A phenylalanine in a loop of the target, flanked by other hydrophobic residues, offers a binder both a greasy side chain to cover and backbone to pair with. The target is an SprT-like domain-containing protein from Gammaproteobacteria, and we start from a 76-residue minibinder. Every structure here is computed, and every verdict on binding comes from a prediction, not a measurement.

Target sequence: MKLNDFEVLVSKPVYEKLVVEYGFLKQWRIDFDHAKKRAGMCQLEGKKISLSRHHISQNSVEMVTDTLLHEYAHAIAFELYQERGHGIVWQKIALTIGAKPKATGRFNLPDAPWALVHQCPKSKNIELLAYRYRRNKKITQFFLIGKPETKGELQYLSRDEYEAHLFLKSQTS

Starting binder: QPLILTKEEYKNMSDEQIISLLKNAGYVEEDEDDENVPYAILIVGDYVFDVIVDEDGNIIRLLSDIFEDKKGNIIY

This is the structural model for those sequences.
Amino acid sequence: MKLNDFEVLVSKPVYEKLVVEYGFLKQWRIDFDHAKKRAGMCQLEGKKISLSRHHISQNSVEMVTDTLLHEYAHAIAFELYQERGHGIVWQKIALTIGAKPKATGRFNLPDAPWALVHQCPKSKNIELLAYRYRRNKKITQFFLIGKPETKGELQYLSRDEYEAHLFLKSQTS
Amino acid sequence: QPLILTKEEYKNMSDEQIISLLKNAGYVEEDEDDENVPYAILIVGDYVFDVIVDEDGNIIRLLSDIFEDKKGNIIY
């Protein structure tokens, strides 16, 4: 996104959403840095969030918003619970503030929308490996560590497609 | 390019040791690499890691500093 659009498209909407419930965020500042390998940083003692100019300029509004929410989750976890790092407290806060509200205006924990599966080329059997929030776009280039023969045998199904497969399999047993 | 783990190391380490080491490793984004870079998925216990390997199977890089477990819960 354009750096000049960051305040209007990302910072202001996020802050206005969060400050209603988390009034202590008024004491926190957002600065920019020139980090090339780090998207953002939260300095707890200084109440400062730093965002990479490179990350902002190279990524979508949605990705930059997610980075800012990640850093605000650190601020909230510290202010309310004195928690540091990416433990369970941080994880729950991050999901709460990053989840889109339902039509009722409450946040929900998003289900992971993708099923990573291995399909045996001979039997055509599908094995669930994991539910994922993100898909590897080049999944056909991936293999499972320890099983190099799986290269080209991994794929993503939507969660609905995978669950339909399970339903059909249960009917043919 | 610094190695995170050799093939022999992660074959001989406990799941807990592998997880601890990888959580502190450096990362790169998936879409920045050329088509010739071998990508792999490492599943260790309930953790899922997206990695880049070399031609010998050593783990060179992580593809993210935000990870998911097998159920899709976000982990750091």

That phenylalanine is the target's Phe143. The binder's first strand runs alongside it, with Ile41 making backbone hydrogen bonds to target Phe143 and Ile145. Nearby, binder Asp50 and Glu68 form salt bridges with target Arg132. Mutations are always in the binder, and each design is built on and compared with the best so far, which we call the template.

Here is the call for Lys23Leu+Val28Thr+Gly57Glu: predicted binding is up. None of the old residues has a steady target contact. Leu23, in the second helix, now packs on target Thr104, while loop residue Thr28 stays uninvolved. In the third strand, Glu57 lies against target Phe143 and hydrogen-bonds to the backbone of Gly146, using a hydrocarbon stem and polar tip that glycine lacks. The pose also shifts, so no single mutation can take the credit. This design becomes the template.

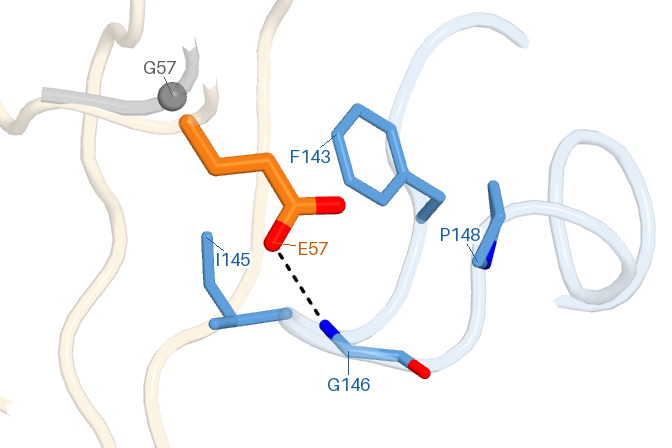
Gly57Glu near target Phe143, Ile145, Gly146 and Pro148, with the old residue in gray, the new one in orange and the target's residues in blue. Each close-up shows one of several predicted models, with close polar atoms joined by dashes; some don't hold up in repeat predictions, and the text doesn't count them.

What is modeled next is Pro38Thr, and it appears to enhance binding. In the loop before the first strand, proline only grazes target Phe143, whereas threonine packs against it. Binder Asp33 also gains a salt bridge to target Lys138. These gains presumably outweigh the loss of the Glu57 contacts and of a backbone hydrogen bond from binder Tyr39 to Phe143. Thr38 joins the template.

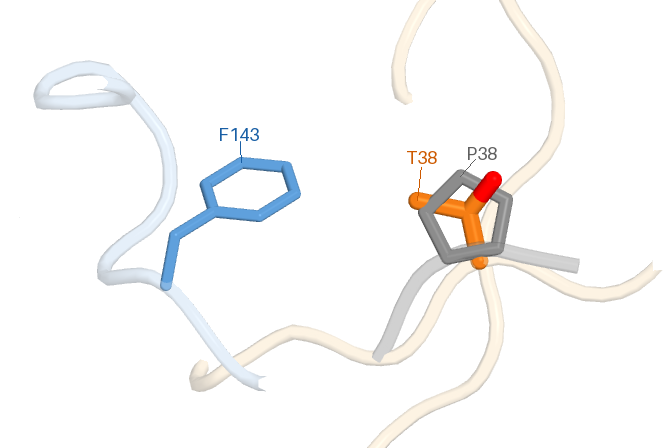
Pro38Thr beside target Phe143.

Predicted affinity for the Arg61Lys variant stays about the same. Neither residue at this third-strand position holds a contact with the target, and the positive charge is preserved. The salt bridge from binder Asp33 disappears at little apparent cost. The template keeps Arg61.

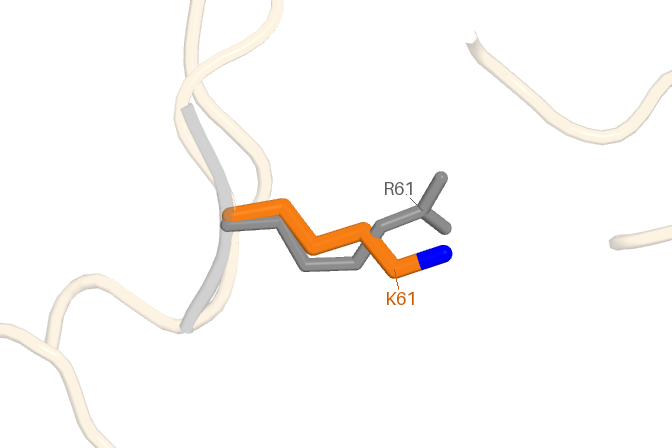
Arg61Lys, with no target residue close enough to draw.

With Pro2Ala+Ile4Leu, modeled binding comes out stronger than for the template. Both positions lie near the N-terminus and make no steady target contact before or after, so any effect is probably indirect. Binder Glu57 recovers its contacts with target Phe143 and Gly146 and adds Ile145, although other contacts fall away, including the Asp33 salt bridge. Both mutations enter the template.

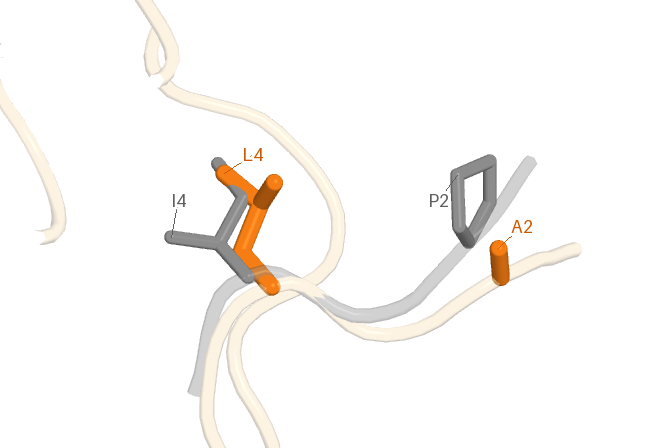
Pro2Ala+Ile4Leu, with no target residue within drawing range.

For Ile18Leu, the call is that predicted binding is down. This second-helix position does not engage the target with either side chain. Yet in the fourth strand, binder Phe67 leaves target Ala130, and binder Glu68 loses its hydrogen bond to the backbone of target Ala112. Moving a branch point may disturb the binder's own packing, but the contacts do not establish a cause. Ile18 stays.

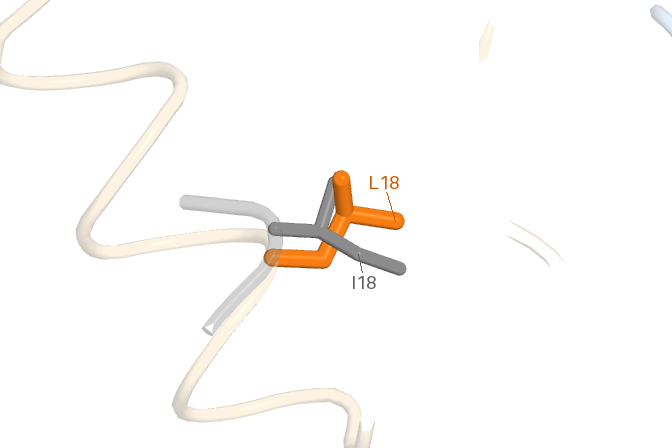
Ile18Leu, shown without target residues because none is near enough.

We now model Glu29Arg+Ala40Gly+Ser64Tyr, which appears to impair binding. Reversing the charge at loop position 29 removes a salt bridge to target Arg134. In the first strand, Ala40 packs on target Phe143 and Ile145, which glycine only brushes. Tyr64, in another loop, adds a hydrogen bond to target Asn136, but the pose shifts and binder Glu30 loses its bonds to target Asn136 and Lys138. Lost charge pairing and lost packing are both plausible costs, and the template is unchanged.

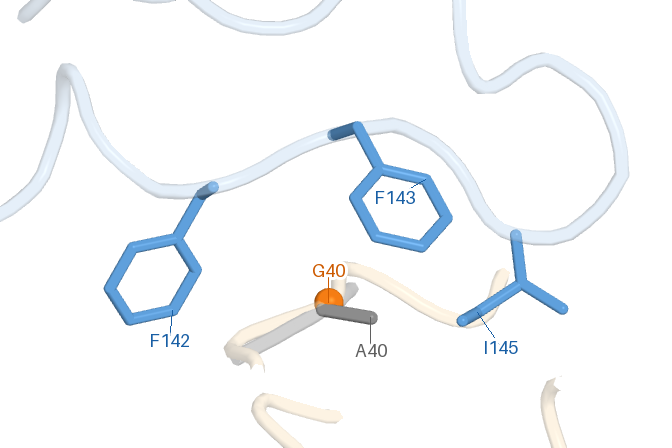
Ala40Gly next to target Phe142, Phe143 and Ile145.

Predicted affinity for the Tyr10Trp+Glu30Arg+Ile66Val variant goes down. In the first helix, tryptophan packs on target Ile145 just as tyrosine does. In the loop, Arg30 still touches target Asn136, but gives up the hydrogen bond to it and the salt bridge to Lys138, and brings positive charge close to target Arg134. At loop position 66, the shorter valine loses isoleucine's packing on target Lys37 and Leu109. Either of these last two mutations could account for the decline, and we keep the template.

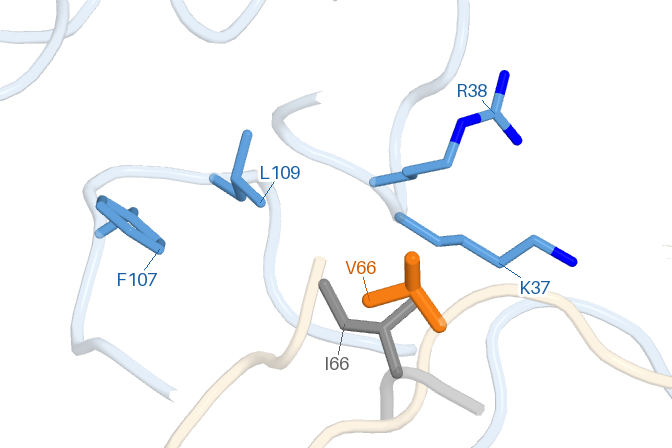
Ile66Val with target Lys37, Arg38, Phe107 and Leu109.

With Tyr47Asp+Phe67Pro, computed binding comes out weaker than for the template. In the second strand, Asp47 replaces a glancing contact on target Thr104 with a salt bridge to Arg106. Pro67 touches target Arg134 instead of Ala130 and Arg132, the pose shifts, and neighboring Glu68 loses its backbone pairing with target Tyr131. Proline has no amide hydrogen and restricts the backbone, so it may distort the fourth strand. The new salt bridge does not rescue the design, which is set aside.

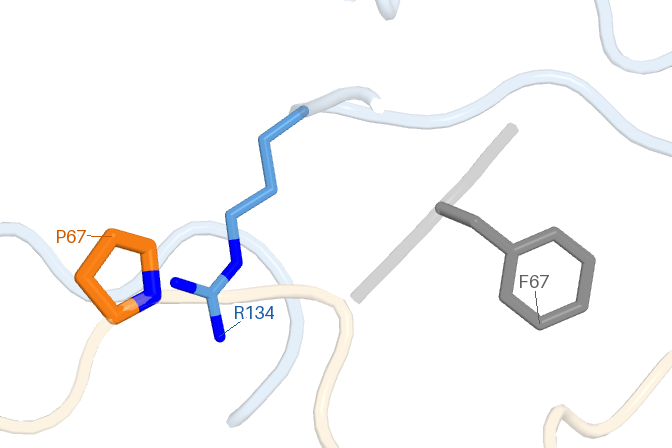
Phe67Pro beside target Arg134.

Here is the call for Tyr39Gln+Val48Ala: predicted binding is sharply down. Tyr39, in the first strand, hydrogen-bonds to target Lys138 and packs on Lys138, Gln141 and Phe142, while glutamine keeps only the Phe142 contact. In the second strand, Ala48 preserves valine's backbone hydrogen bond to target Arg132 and its packing on Leu129, but no longer covers Ala130. Thinning both strands at once probably explains the large drop, though we cannot apportion it. Neither mutation is kept.

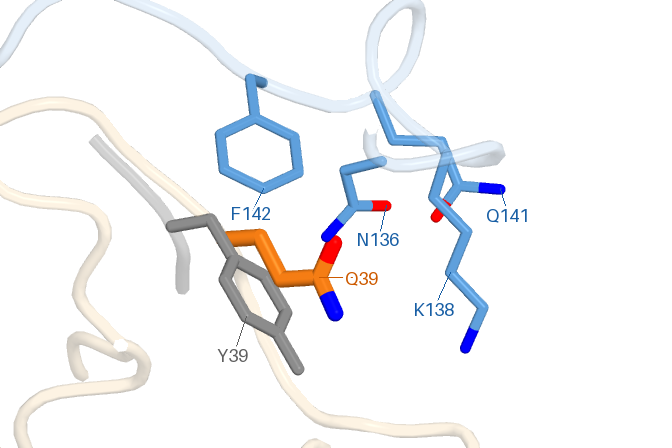
Tyr39Gln among target Asn136, Lys138, Gln141 and Phe142.

Glu30Arg is then modeled alone, and it appears to weaken binding. Glutamate's bonds to target Asn136 and Lys138 vanish, and this time arginine finds no steady partner. The pose shifts, and binder Glu29 also loses its salt bridge to target Arg134. This mutation is therefore enough to hurt on its own, most likely because a positive side chain cannot replace an acid facing a basic patch. Glu30 stays.

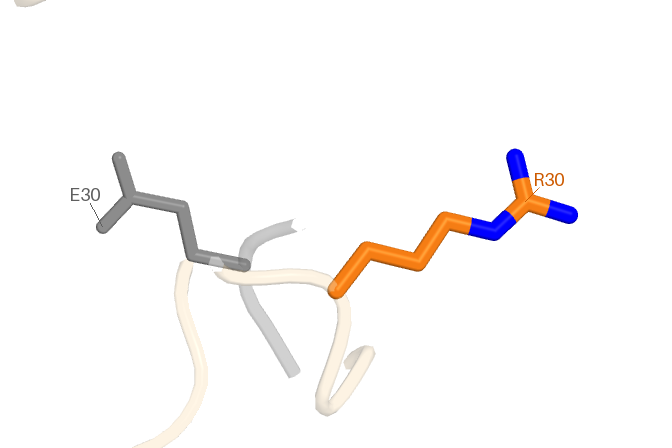
Glu30Arg, with no target residue near enough to be shown.

Predicted affinity for the Glu30Lys+Tyr39Leu+Tyr47Phe variant falls. Lys30, like arginine, loses glutamate's polar bonds. Leu39 retains the packing on target Lys138, Gln141 and Phe142, but has no hydroxyl to hydrogen-bond with Lys138. Phe47 gives up only a marginal touch on target Thr104. Losing the polar links to Lys138 is a reasonable explanation, and the template stands.

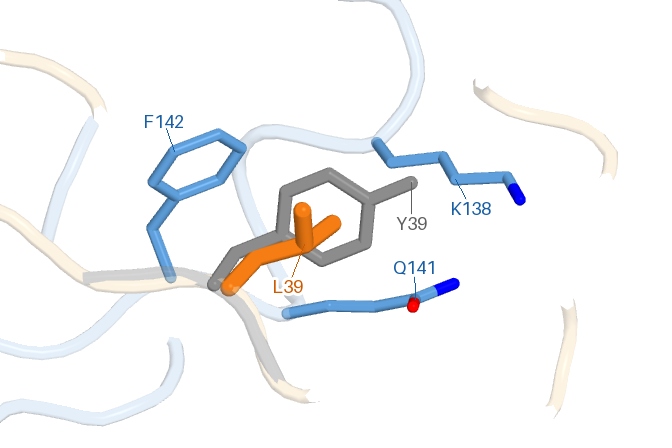
Tyr39Leu with target Lys138, Gln141 and Phe142.

With Tyr10Leu+Ala40Phe+Tyr47Asn, predicted binding comes out far weaker than for the template. No reliable arrangement of the complex emerges, so we have no new contacts to read. In the template, binder Tyr10 and Ala40 both rest on target Ile145, Ala40 also meets Phe143, and Tyr47 is peripheral. A phenyl ring may be too large for the space at position 40, but that remains a guess with the other mutations present. The design is dropped.

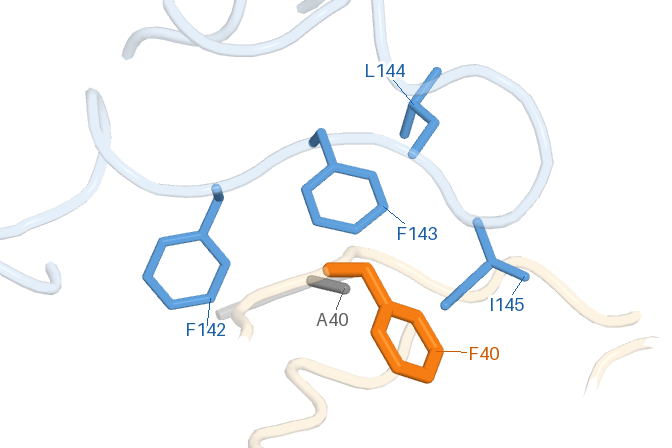
Ala40Phe, laid onto the template's pose, with target Phe142, Phe143, Leu144 and Ile145.

The call for Glu29Met+Glu32Asp+Tyr76Arg is that predicted binding is down. Uncharged Met29 loses the salt bridge to target Arg134, while Asp32, in the same loop, gains a backbone hydrogen bond to target Lys138. At the C-terminus, Tyr76 packs on target Ala103, Thr104 and Phe107. Arginine keeps Phe107 and reaches target Ala39, Asp66 and His70, forming a salt bridge with the aspartate. However, the pose shifts and binder Glu30 loses its bonds, so the gains may not repay what the acidic loop gives up. We retain the template.

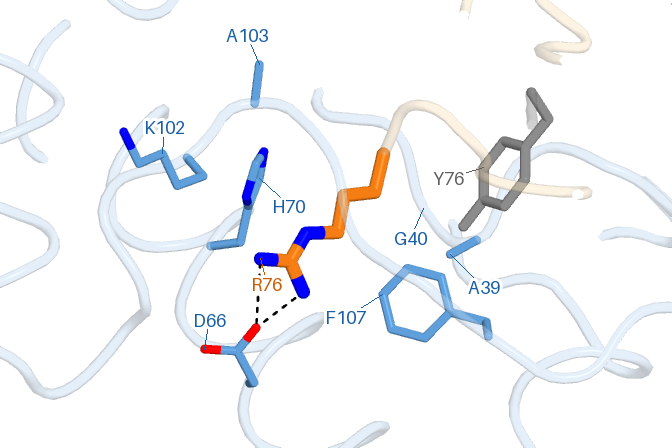
Tyr76Arg with target residues including Asp66, His70, Ala103 and Phe107.

What is modeled in this case is Glu30Asp+Ile74Phe, and it appears to impair binding. Asp30 keeps the negative charge but only skims target Lys138, which suggests that reach matters as well. In the fifth strand, Phe74 trades isoleucine's packing on target Phe107 for contacts with Lys37, Arg38 and Leu109. Either change could contribute, and neither is adopted.

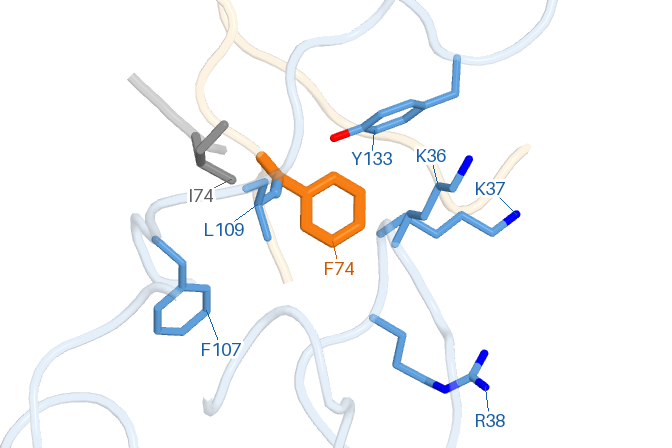
Ile74Phe with target residues including Lys37, Arg38, Phe107 and Leu109.

Predicted affinity for the Lys70Arg variant goes down. In its loop, Lys70 packs on target Leu128. Arginine instead forms a salt bridge with target Glu127 and hydrogen-bonds to the backbone of Leu128 and Leu129, while binder Phe67 leaves target Ala130. The new contacts look attractive and do not explain the result, though exposed polar bonds may gain little over contact with water. Lys70 stays.

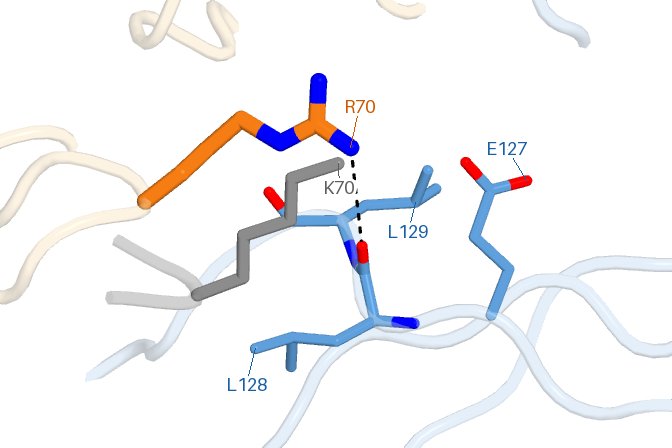
Lys70Arg beside target Glu127, Leu128 and Leu129.

The best design is thus the template carrying Pro2Ala+Ile4Leu+Lys23Leu+Val28Thr+Pro38Thr+Gly57Glu. Its interface is modeled with confidence, and its predicted binding is far better than that of the starting binder.

Final binder: QALLLTKEEYKNMSDEQIISLLLNAGYTEEDEDDENVTYAILIVGDYVFDVIVDEDENIIRLLSDIFEDKKGNIIY

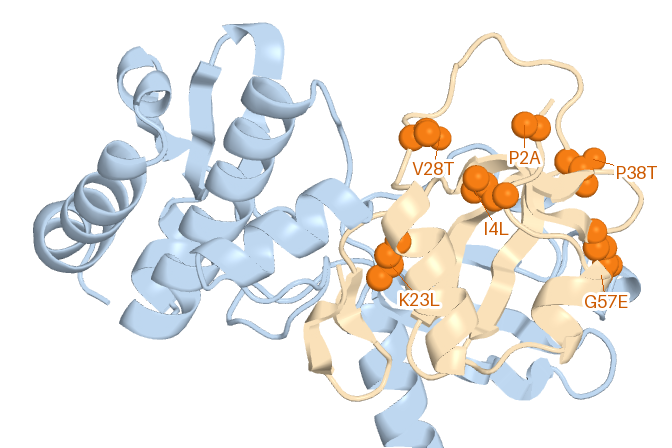
The whole final complex, with the target in pale blue, the binder in pale orange and the side chains that differ from the start as orange spheres.

For this target, the predictions favor close coverage of the stretch from Phe142 to Ile145. The binder supplies backbone pairing through Ile41 and packing through Tyr10, Thr38, Ala40, Leu42 and Glu57. Position 40 seems to suit a small side chain, and position 39 a ring with a hydrogen-bonding tip. Opposite target Arg134, Lys138 and Arg132, the models favor acids at binder positions 29, 30 and 50, with glutamate's full length at 30.

Around target Leu128 to Tyr131, the favored binder has hydrophobic Val48 and Phe67, the backbone of Glu68 and the stem of Lys70. Binder Ile66, Ile74 and Tyr76 extend the packing toward target Phe107 and Leu109. The predictions argue most directly against arginine at 30 or 70 and leucine at 18. More tentatively, because these mutations come in groups, they discourage shrinking 39 or 48, putting glycine or a bulky ring at 40, placing proline at 67, and giving up established packing or charge pairs for a new salt bridge elsewhere.